The starting design is a 65-residue minibinder directed at a PAAR domain-containing protein from Pseudomonadota. Every structure and outcome here is a computed prediction, and none comes from an assay.

The target sequence is: MSYGIAVVGLDAAGGSQLGGGQGWFSVDGQPAVLIGDAVAGHGLPPHSPSPSMVQGSSWLTLDGEPVCRAGHAASCGHGSSGRPWFTLPD

The starting binder is: GRLPLKKGEPFFLNIFRKKGNVAFVNGVRVSPPEALDYMLEYQPDKLSDRAKKVIEEQKKKLAAQ

A model of the two together, with the target as the first chain:
């Protein structure tokens, strides 16, 4: 099973991925999402006002934070989508 | 480069742009563009042509800095 890298705006974990952890590494024109990046508020707490990504890949960090991919969780419990053509090993 | 290029070998990439423009492959210091070369070589069967093109473009941007 391979998992696609999560990117700002094009991916969501219940709410849109907002990014902010780094802006130099981009896929499909959008920055890759890192642990700690905000997710748009979506519904009742804890899905609002601003959940954040809390799971990430153990093999890749950008500026000290792990990159997120499809299935990685936000603090609200939603799993992220990802770019299925840019797969990560875990 | 001195990167281990063995197919299927576990690897860890740590790339920093905000803190010193440096990278590490399995804890060994390399340049950020070299770390992306390692990504391309270590996962050739998992990456689509589109993904490889994205990584190559990122590598060029990093090398230009």
């Amino acid at each position: 099973m391979s998992y696609g890298i999560a990117v700002v705006g094009l991916d969501a974990a219940g709410g849109s991925q907002l990014g902010g952890g780094q802006g130099w590494f981009s896929v499909d024109g959008q920055p890759a999402v890192l642990i700690g990046d905000a997710v748009a508020g979506h519904g009742l707490p804890p899905h609002s006002p601003s959940p954040s990504m809390v799971q990430g890949s153990s093999w890749l960090t950008l500026d000290g934070e792990p990159v997120c991919r499809a299935g990685h969780a936000a603090s609200c419990g939603h799993g992220s989508s990802g770019r299925p053509w840019f797969t990560l090993p875990d | 480069g001195r990167l281990p290029l063995k197919k299927g070998e576990p690897f860890f990439l740590n790339i920093f742009r905000k803190k010193g423009n440096v990278a590490f492959v399995n804890g060994v210091r390399v340049s950020p563009p070299e770390a992306l070369d390692y990504m391309l070589e270590y996962q050739p069967d998992k990456l689509s042509d589109r993904a490889k093109k994205v990584i190559e473009e990122q590598k060029k941007k990093l090398a230009a800095q």

The binder's first strand pairs with the target's, Leu13 and Ile15 making backbone hydrogen bonds to target Trp59, Thr61 and Asp63. Met39, in the binder's first helix, lies against target Trp59 and Leu60. Its second helix covers target Trp24, Phe25, Trp85 and Phe86, and its Arg50 forms a salt bridge with target Asp28. Each design below mutates the baseline, meaning the best binder so far, and is compared with it.

Do Asn14Met and Lys18Asn reduce the binder's predicted hold on the target? No, it is about the same, and the baseline stays. Met14 trades a hydrogen bond to target Thr61 for packing. In the adjoining loop, Asn18 loses the bond to target Gly21's backbone but adds one to Asp63's. These exchanges may roughly cancel.

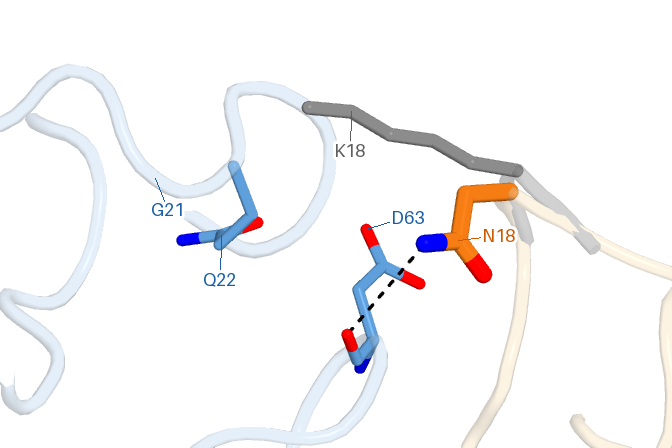
Lys18Asn near target Gly21 and Asp63, with the old side chain gray, the new one orange and target residues blue. Dashes in these pictures mark polar contacts in a single prediction; the text follows the consensus of the predictions, so the two can differ.

Is the design with Lys46Tyr and Ser48Asn predicted to be a better binder? Yes, and it becomes the baseline. Both loop positions keep their hydrogen bonds, to target Thr87 and Trp85 respectively, while Tyr46 adds packing against target Ser2 and Pro89. A ring resting on proline plausibly helps, although Asn48 may contribute and Met39 loosens its contacts.

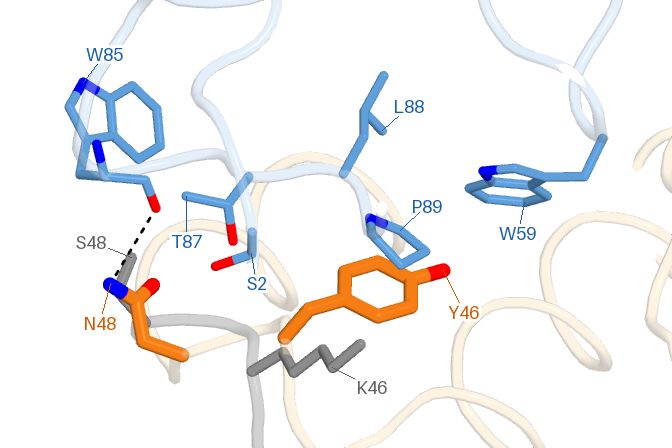
Lys46Tyr and Ser48Asn with target Ser2, Trp85, Thr87 and Pro89.

Gain, loss or no change in predicted binding from Leu13Ile and Phe16Asp? A loss. Ile13 preserves the strand pairing and its contact with target Leu60, but no longer packs on Trp59. Asp16 gives up target Gly64 and brings negative charge close to Asp63. Either mutation, or their combination, could be responsible.

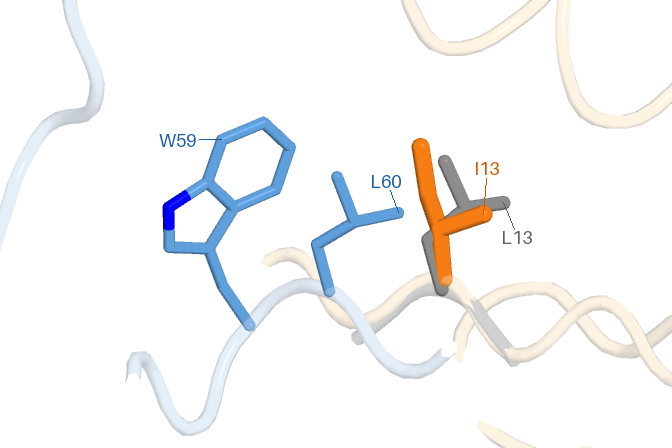
Leu13Ile beside target Trp59 and Leu60.

Do Asn14Pro and Asn48Ser weaken the modelled hold? Yes, greatly, and the binder can no longer be placed reliably. Ser48 merely restores the starting residue, so suspicion falls on Pro14. Proline cannot replace asparagine's hydrogen bond to target Thr61, and its constrained backbone suits a strand poorly.

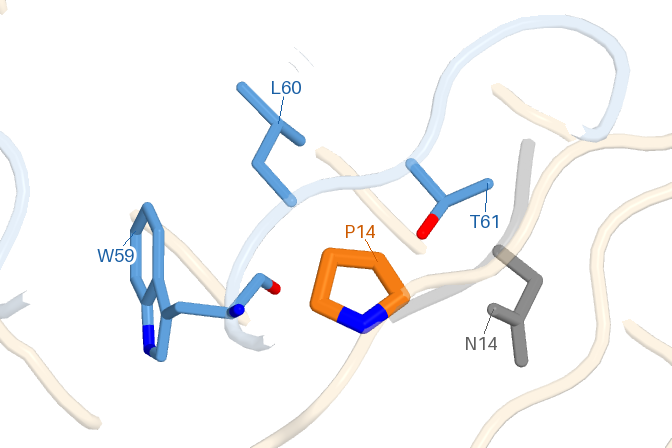
Asn14Pro by target Trp59, Leu60 and Thr61.

Would Phe11Tyr and Asn14Thr make a better binder, by prediction? No, a poorer one. Tyr11, in the loop before the strand, still packs on target Trp59 and adds a hydrogen bond to it. Thr14 replaces the bond to target Thr61 with packing. Met14 made that trade without a net penalty, so the contacts leave this decline unexplained.

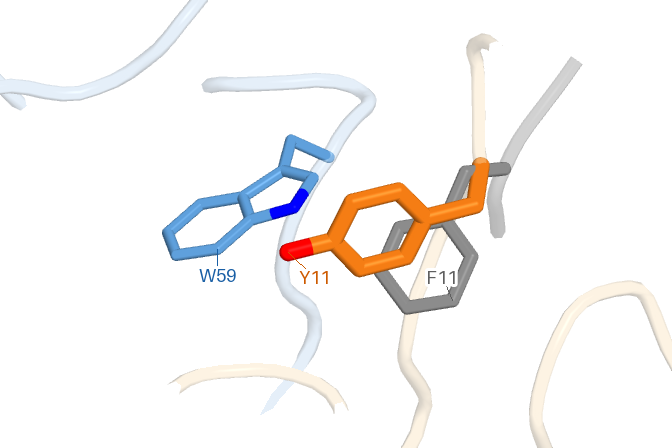
Phe11Tyr next to target Trp59.

Do Leu13Asn and Ala51Phe bring a computed gain, a loss or no change? A large loss, with no dependable bound structure. Leu13 lay against target Trp59 and Leu60, a hydrophobic setting ill suited to asparagine. Ala51, in the second helix, sat against target Phe86, where a bulky ring may not fit.

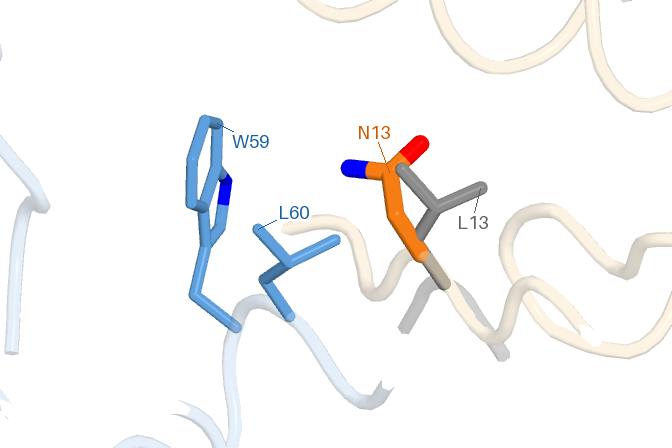
Leu13Asn with target Trp59 and Leu60.

Is the predicted hold reduced by Ile15Leu and Arg17Phe? Yes, it is. Leu15 keeps the strand's hydrogen bonds and its contact with target Leu62, but leaves Trp24. Phe17 spreads from target Trp24 onto Phe25, Leu62 and Asp63, while binder Gln58 loses hold of Trp24. The added packing may not repay what is lost around that tryptophan.

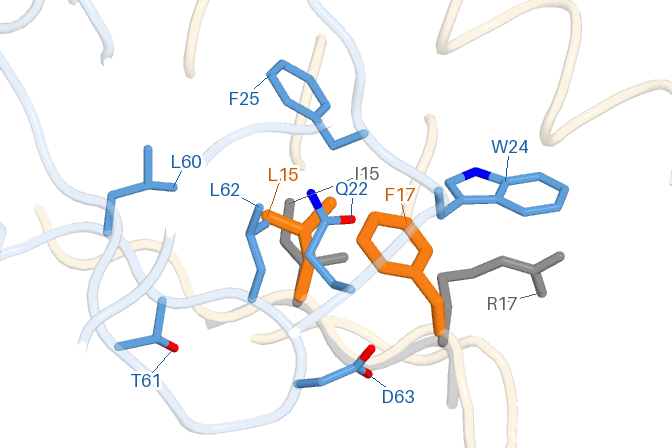
Ile15Leu and Arg17Phe among target Trp24, Phe25, Leu62 and Asp63.

Is the Phe11Arg and Met39Asn design expected to bind better than the baseline? No, far worse, and its position on the target is uncertain. Phe11 packed on target Trp59, and Met39 grazed Trp59, Leu60 and Leu88. Setting charged and polar groups beside this greasy patch probably costs them water without offering good partners.

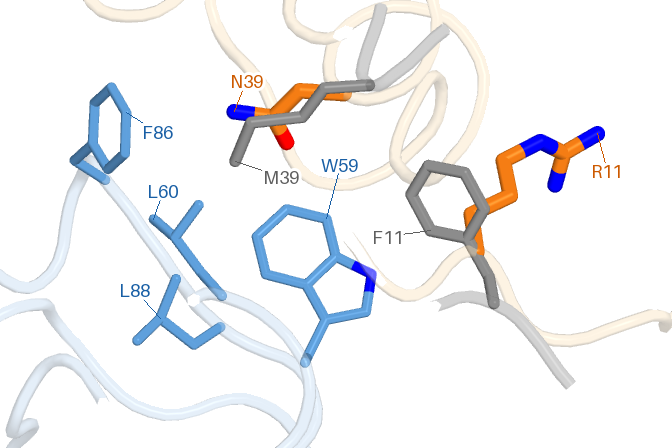
Met39Asn and Phe11Arg near target Trp59, Leu60, Phe86 and Leu88.

Gain, loss or no change in modelled binding with Leu47Ala and Gln58Lys? A loss. Lys58 reproduces glutamine's contacts with target Trp24 and Phe25. Ala47, replacing a leucine that only brushed target Thr87, packs on Trp85. Its neighbours suffer, however: Tyr46 loses target Thr87 and Pro89, and Asn48 loses its bond to Trp85, suggesting an unfavorable shift of the loop.

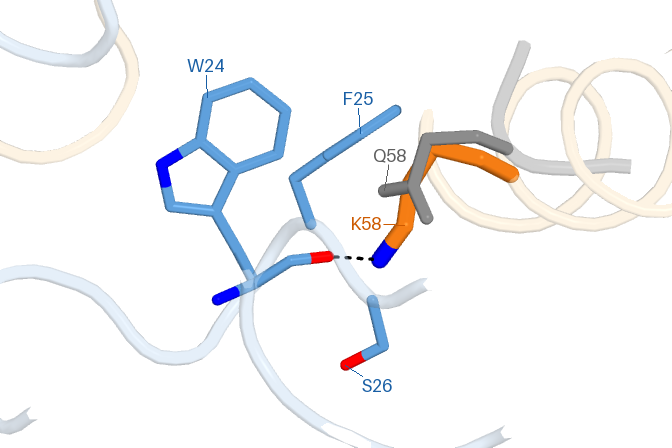
Gln58Lys beside target Trp24, Phe25 and Ser26.

Do Phe11Met and Arg50Tyr loosen the predicted hold? Yes, severely, leaving no trustworthy arrangement of the pair. Met11 removes a ring that rested on target Trp59. Tyrosine at 50 might still pack on target Trp85, but being neutral it cannot replace arginine's salt bridge with Asp28.

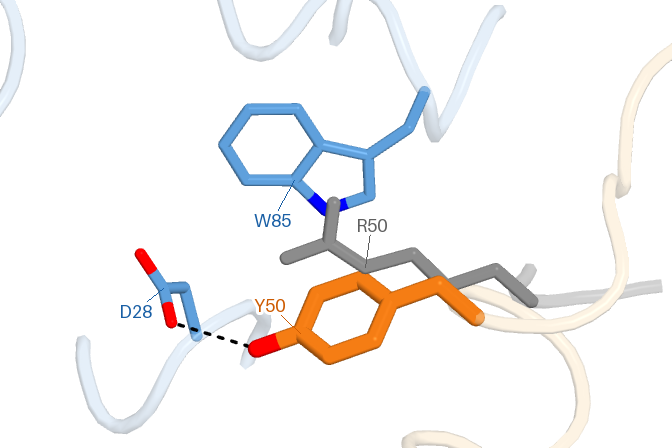
Arg50Tyr with target Asp28 and Trp85.

Do Leu13Ile and Arg50Glu give a better predicted binder? No, a much poorer one. Ile13 again keeps the strand paired while losing its packing on target Trp59. Glu50 still lies on target Trp85, but the salt bridge to Asp28 is gone. The drop exceeds that of the earlier Ile13 design, which points toward the charge reversal.

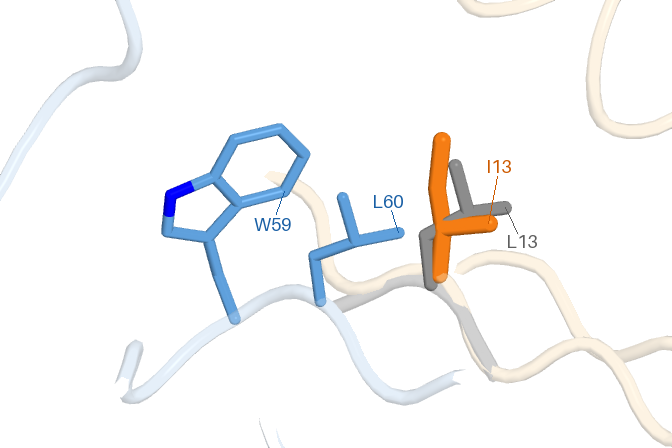
Leu13Ile alongside target Trp59 and Leu60.

Is there a predicted gain, loss or no change from Leu13Ile and Met39Trp? A gain, making this the new baseline. Ile13 behaves as before. Where methionine made only glancing contact, Trp39 packs against target Phe25, Trp59, Leu60, Phe86 and Leu88. Since the other Ile13 designs fared worse, the broad indole filling this hydrophobic patch is the likelier cause.

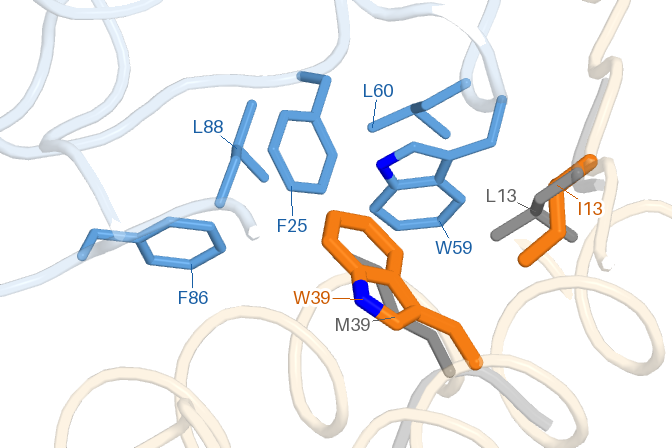
Leu13Ile and Met39Trp amid target Phe25, Trp59, Leu60, Phe86 and Leu88.

Do Ile13Ser and Gln58Tyr reduce the computed hold? Yes, sharply, and no convincing complex emerges. Serine is small and polar where isoleucine covered target Leu60, echoing the asparagine tried here. Tyrosine may also crowd target Trp24 and Phe25, which Gln58 lay against, so the causes cannot be separated.

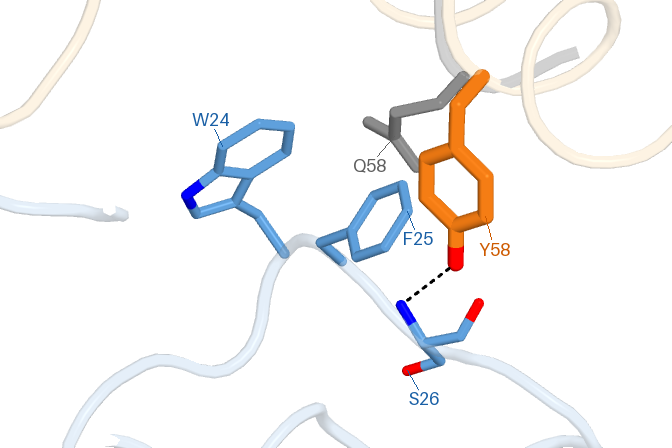
Gln58Tyr by target Trp24, Phe25 and Ser26.

Is the Phe11Tyr and Trp39Met version the better binder in the model? No, it is far poorer. Tyr11 now scarcely reaches target Trp59. Met39 retains target Trp59 and Leu60 but gives up Phe25, Phe86 and Leu88, and new contacts elsewhere apparently do not compensate. This supports a role for Trp39, though Tyr11 also appeared in an earlier loss.

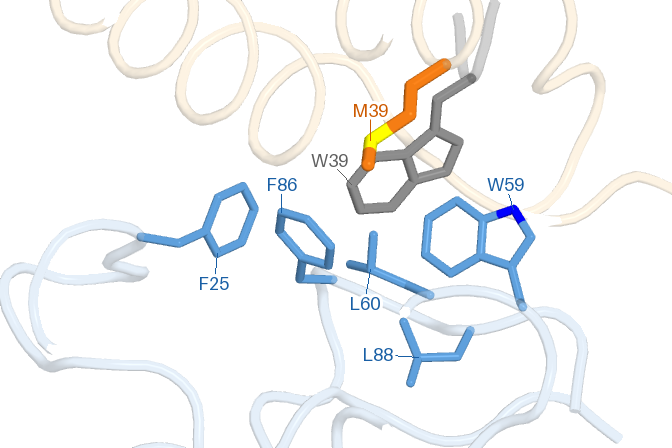
Trp39Met with target Phe25, Trp59, Leu60, Phe86 and Leu88.

Gain, loss or no change in expected binding from Asn48Ala and Ala51Glu? A large loss, with the binding geometry left in doubt. Ala48 cannot make the side-chain hydrogen bond that both serine and asparagine offered to target Trp85's backbone. Glu51 puts charge and bulk against target Phe86. Like phenylalanine, it may simply be too big.

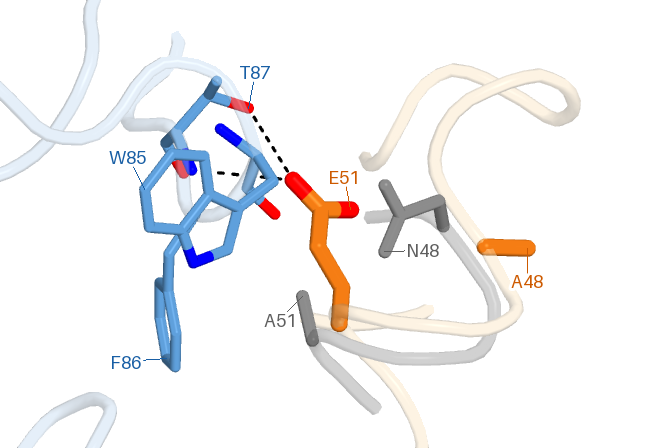
Ala51Glu and Asn48Ala near target Trp85, Phe86 and Thr87.

Do Phe11Leu and Phe16Asp weaken the predicted hold? No, it becomes firmer, and this design is the new baseline. Leu11 makes only slight contact with target Trp59, Asp16 again sits near the like charge of target Asp63, and Lys18 loses its backbone bond to that residue. The contacts do not explain the improvement. Asp16 has now featured in both a loss and a gain, so its effect may depend on the surrounding mutations.

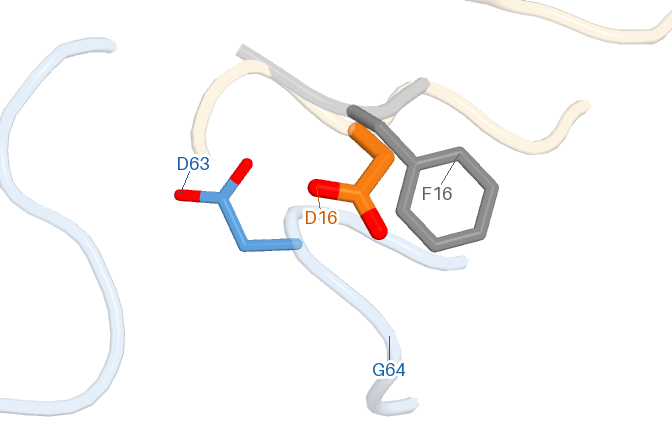
Phe16Asp beside target Asp63 and Gly64.

Would Leu11Phe and Asn14Pro yield a better binder, as computed? No, a far poorer one. Phe11, like leucine, only skims target Trp59. Pro14 loses the hydrogen bond to target Thr61, and neighbouring Ile13 comes away from Leu60. Both proline designs have fallen steeply, consistent with distortion of the strand.

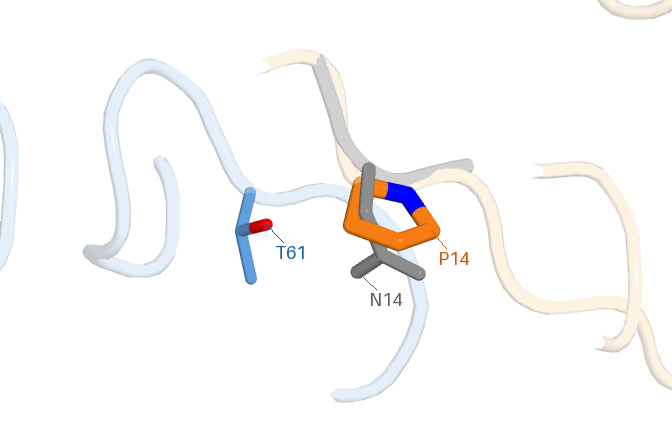
Asn14Pro next to target Thr61.

Do Asp16Lys and Tyr46Gln produce a predicted gain, a loss or no change? A loss. Lys16 removes the like-charge pairing but hardly meets target Asp63 and forms no salt bridge. Gln46 keeps target Leu88 and Pro89 and swaps packing on Thr87 for another hydrogen bond. Losing the aromatic ring may matter, but the contacts give no clear answer.

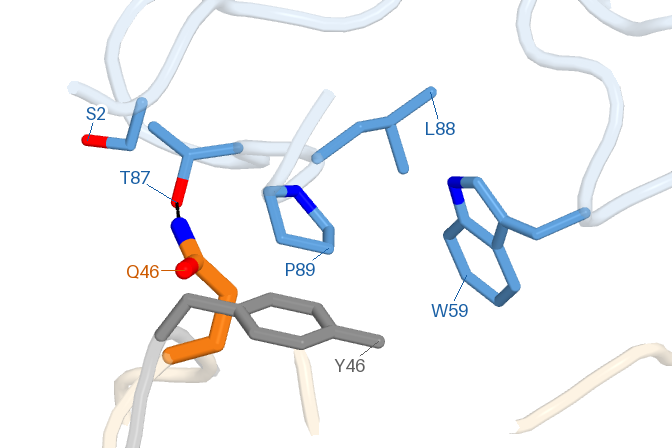
Tyr46Gln with target Thr87, Leu88 and Pro89.

Do Leu11Phe and Gln58Ile lessen the modelled hold? No, it is roughly unchanged, and the baseline stands. Position 11 remains marginal to target Trp59. Ile58 loses the hydrogen bond to target Trp24's backbone but keeps packing on Trp24 and Phe25, suggesting that this bond is dispensable. Phe11's presence here also strengthens the case against proline in the earlier pairing.

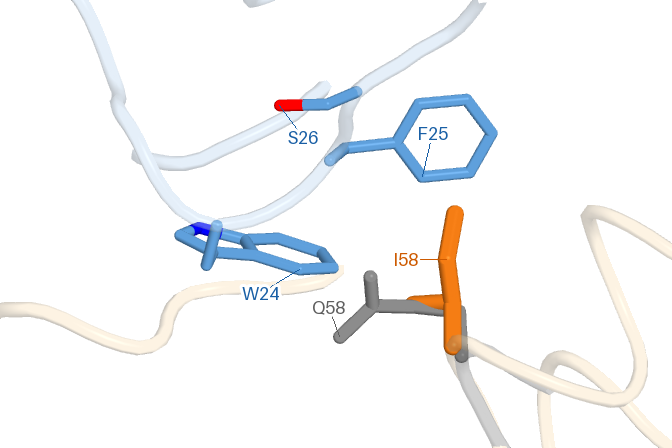
Gln58Ile against target Trp24 and Phe25.

The best design overall carries Phe11Leu, Leu13Ile, Phe16Asp, Met39Trp, Lys46Tyr and Ser48Asn. It is predicted to bind far better than the start, with a confidently modelled interface.

Its sequence is: GRLPLKKGEPLFINIDRKKGNVAFVNGVRVSPPEALDYWLEYQPDYLNDRAKKVIEEQKKKLAAQ

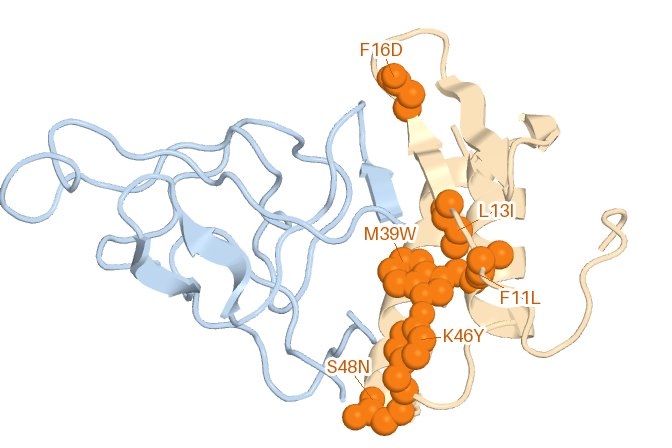
The final complex, with the target pale blue, the binder pale orange and side chains that differ from the start as orange spheres.

Because mutations came in pairs, preferences at single positions remain inferences. The predictions favor a binder strand paired with target Trp59, Thr61 and Asp63, carrying leucine or isoleucine at 13 against target Leu60 and isoleucine at 15 against target Trp24 and Leu62. They favor tryptophan at binder position 39, covering the patch formed by target Phe25, Trp59, Leu60 and Phe86.

Further along the binder, they favor tyrosine at 46 over target Pro89, a small hydrogen-bonding residue at 48 for target Trp85's backbone, arginine at 50 opposite target Asp28, and alanine at 51 against target Phe86. Position 58 appears to accept glutamine or isoleucine against target Trp24 and Phe25, while the contacts offer no simple rule for 11 or 16. The predictions disfavor proline at 14, polar residues at 13 or 39, loss of the positive charge at 50, and bulk at 51.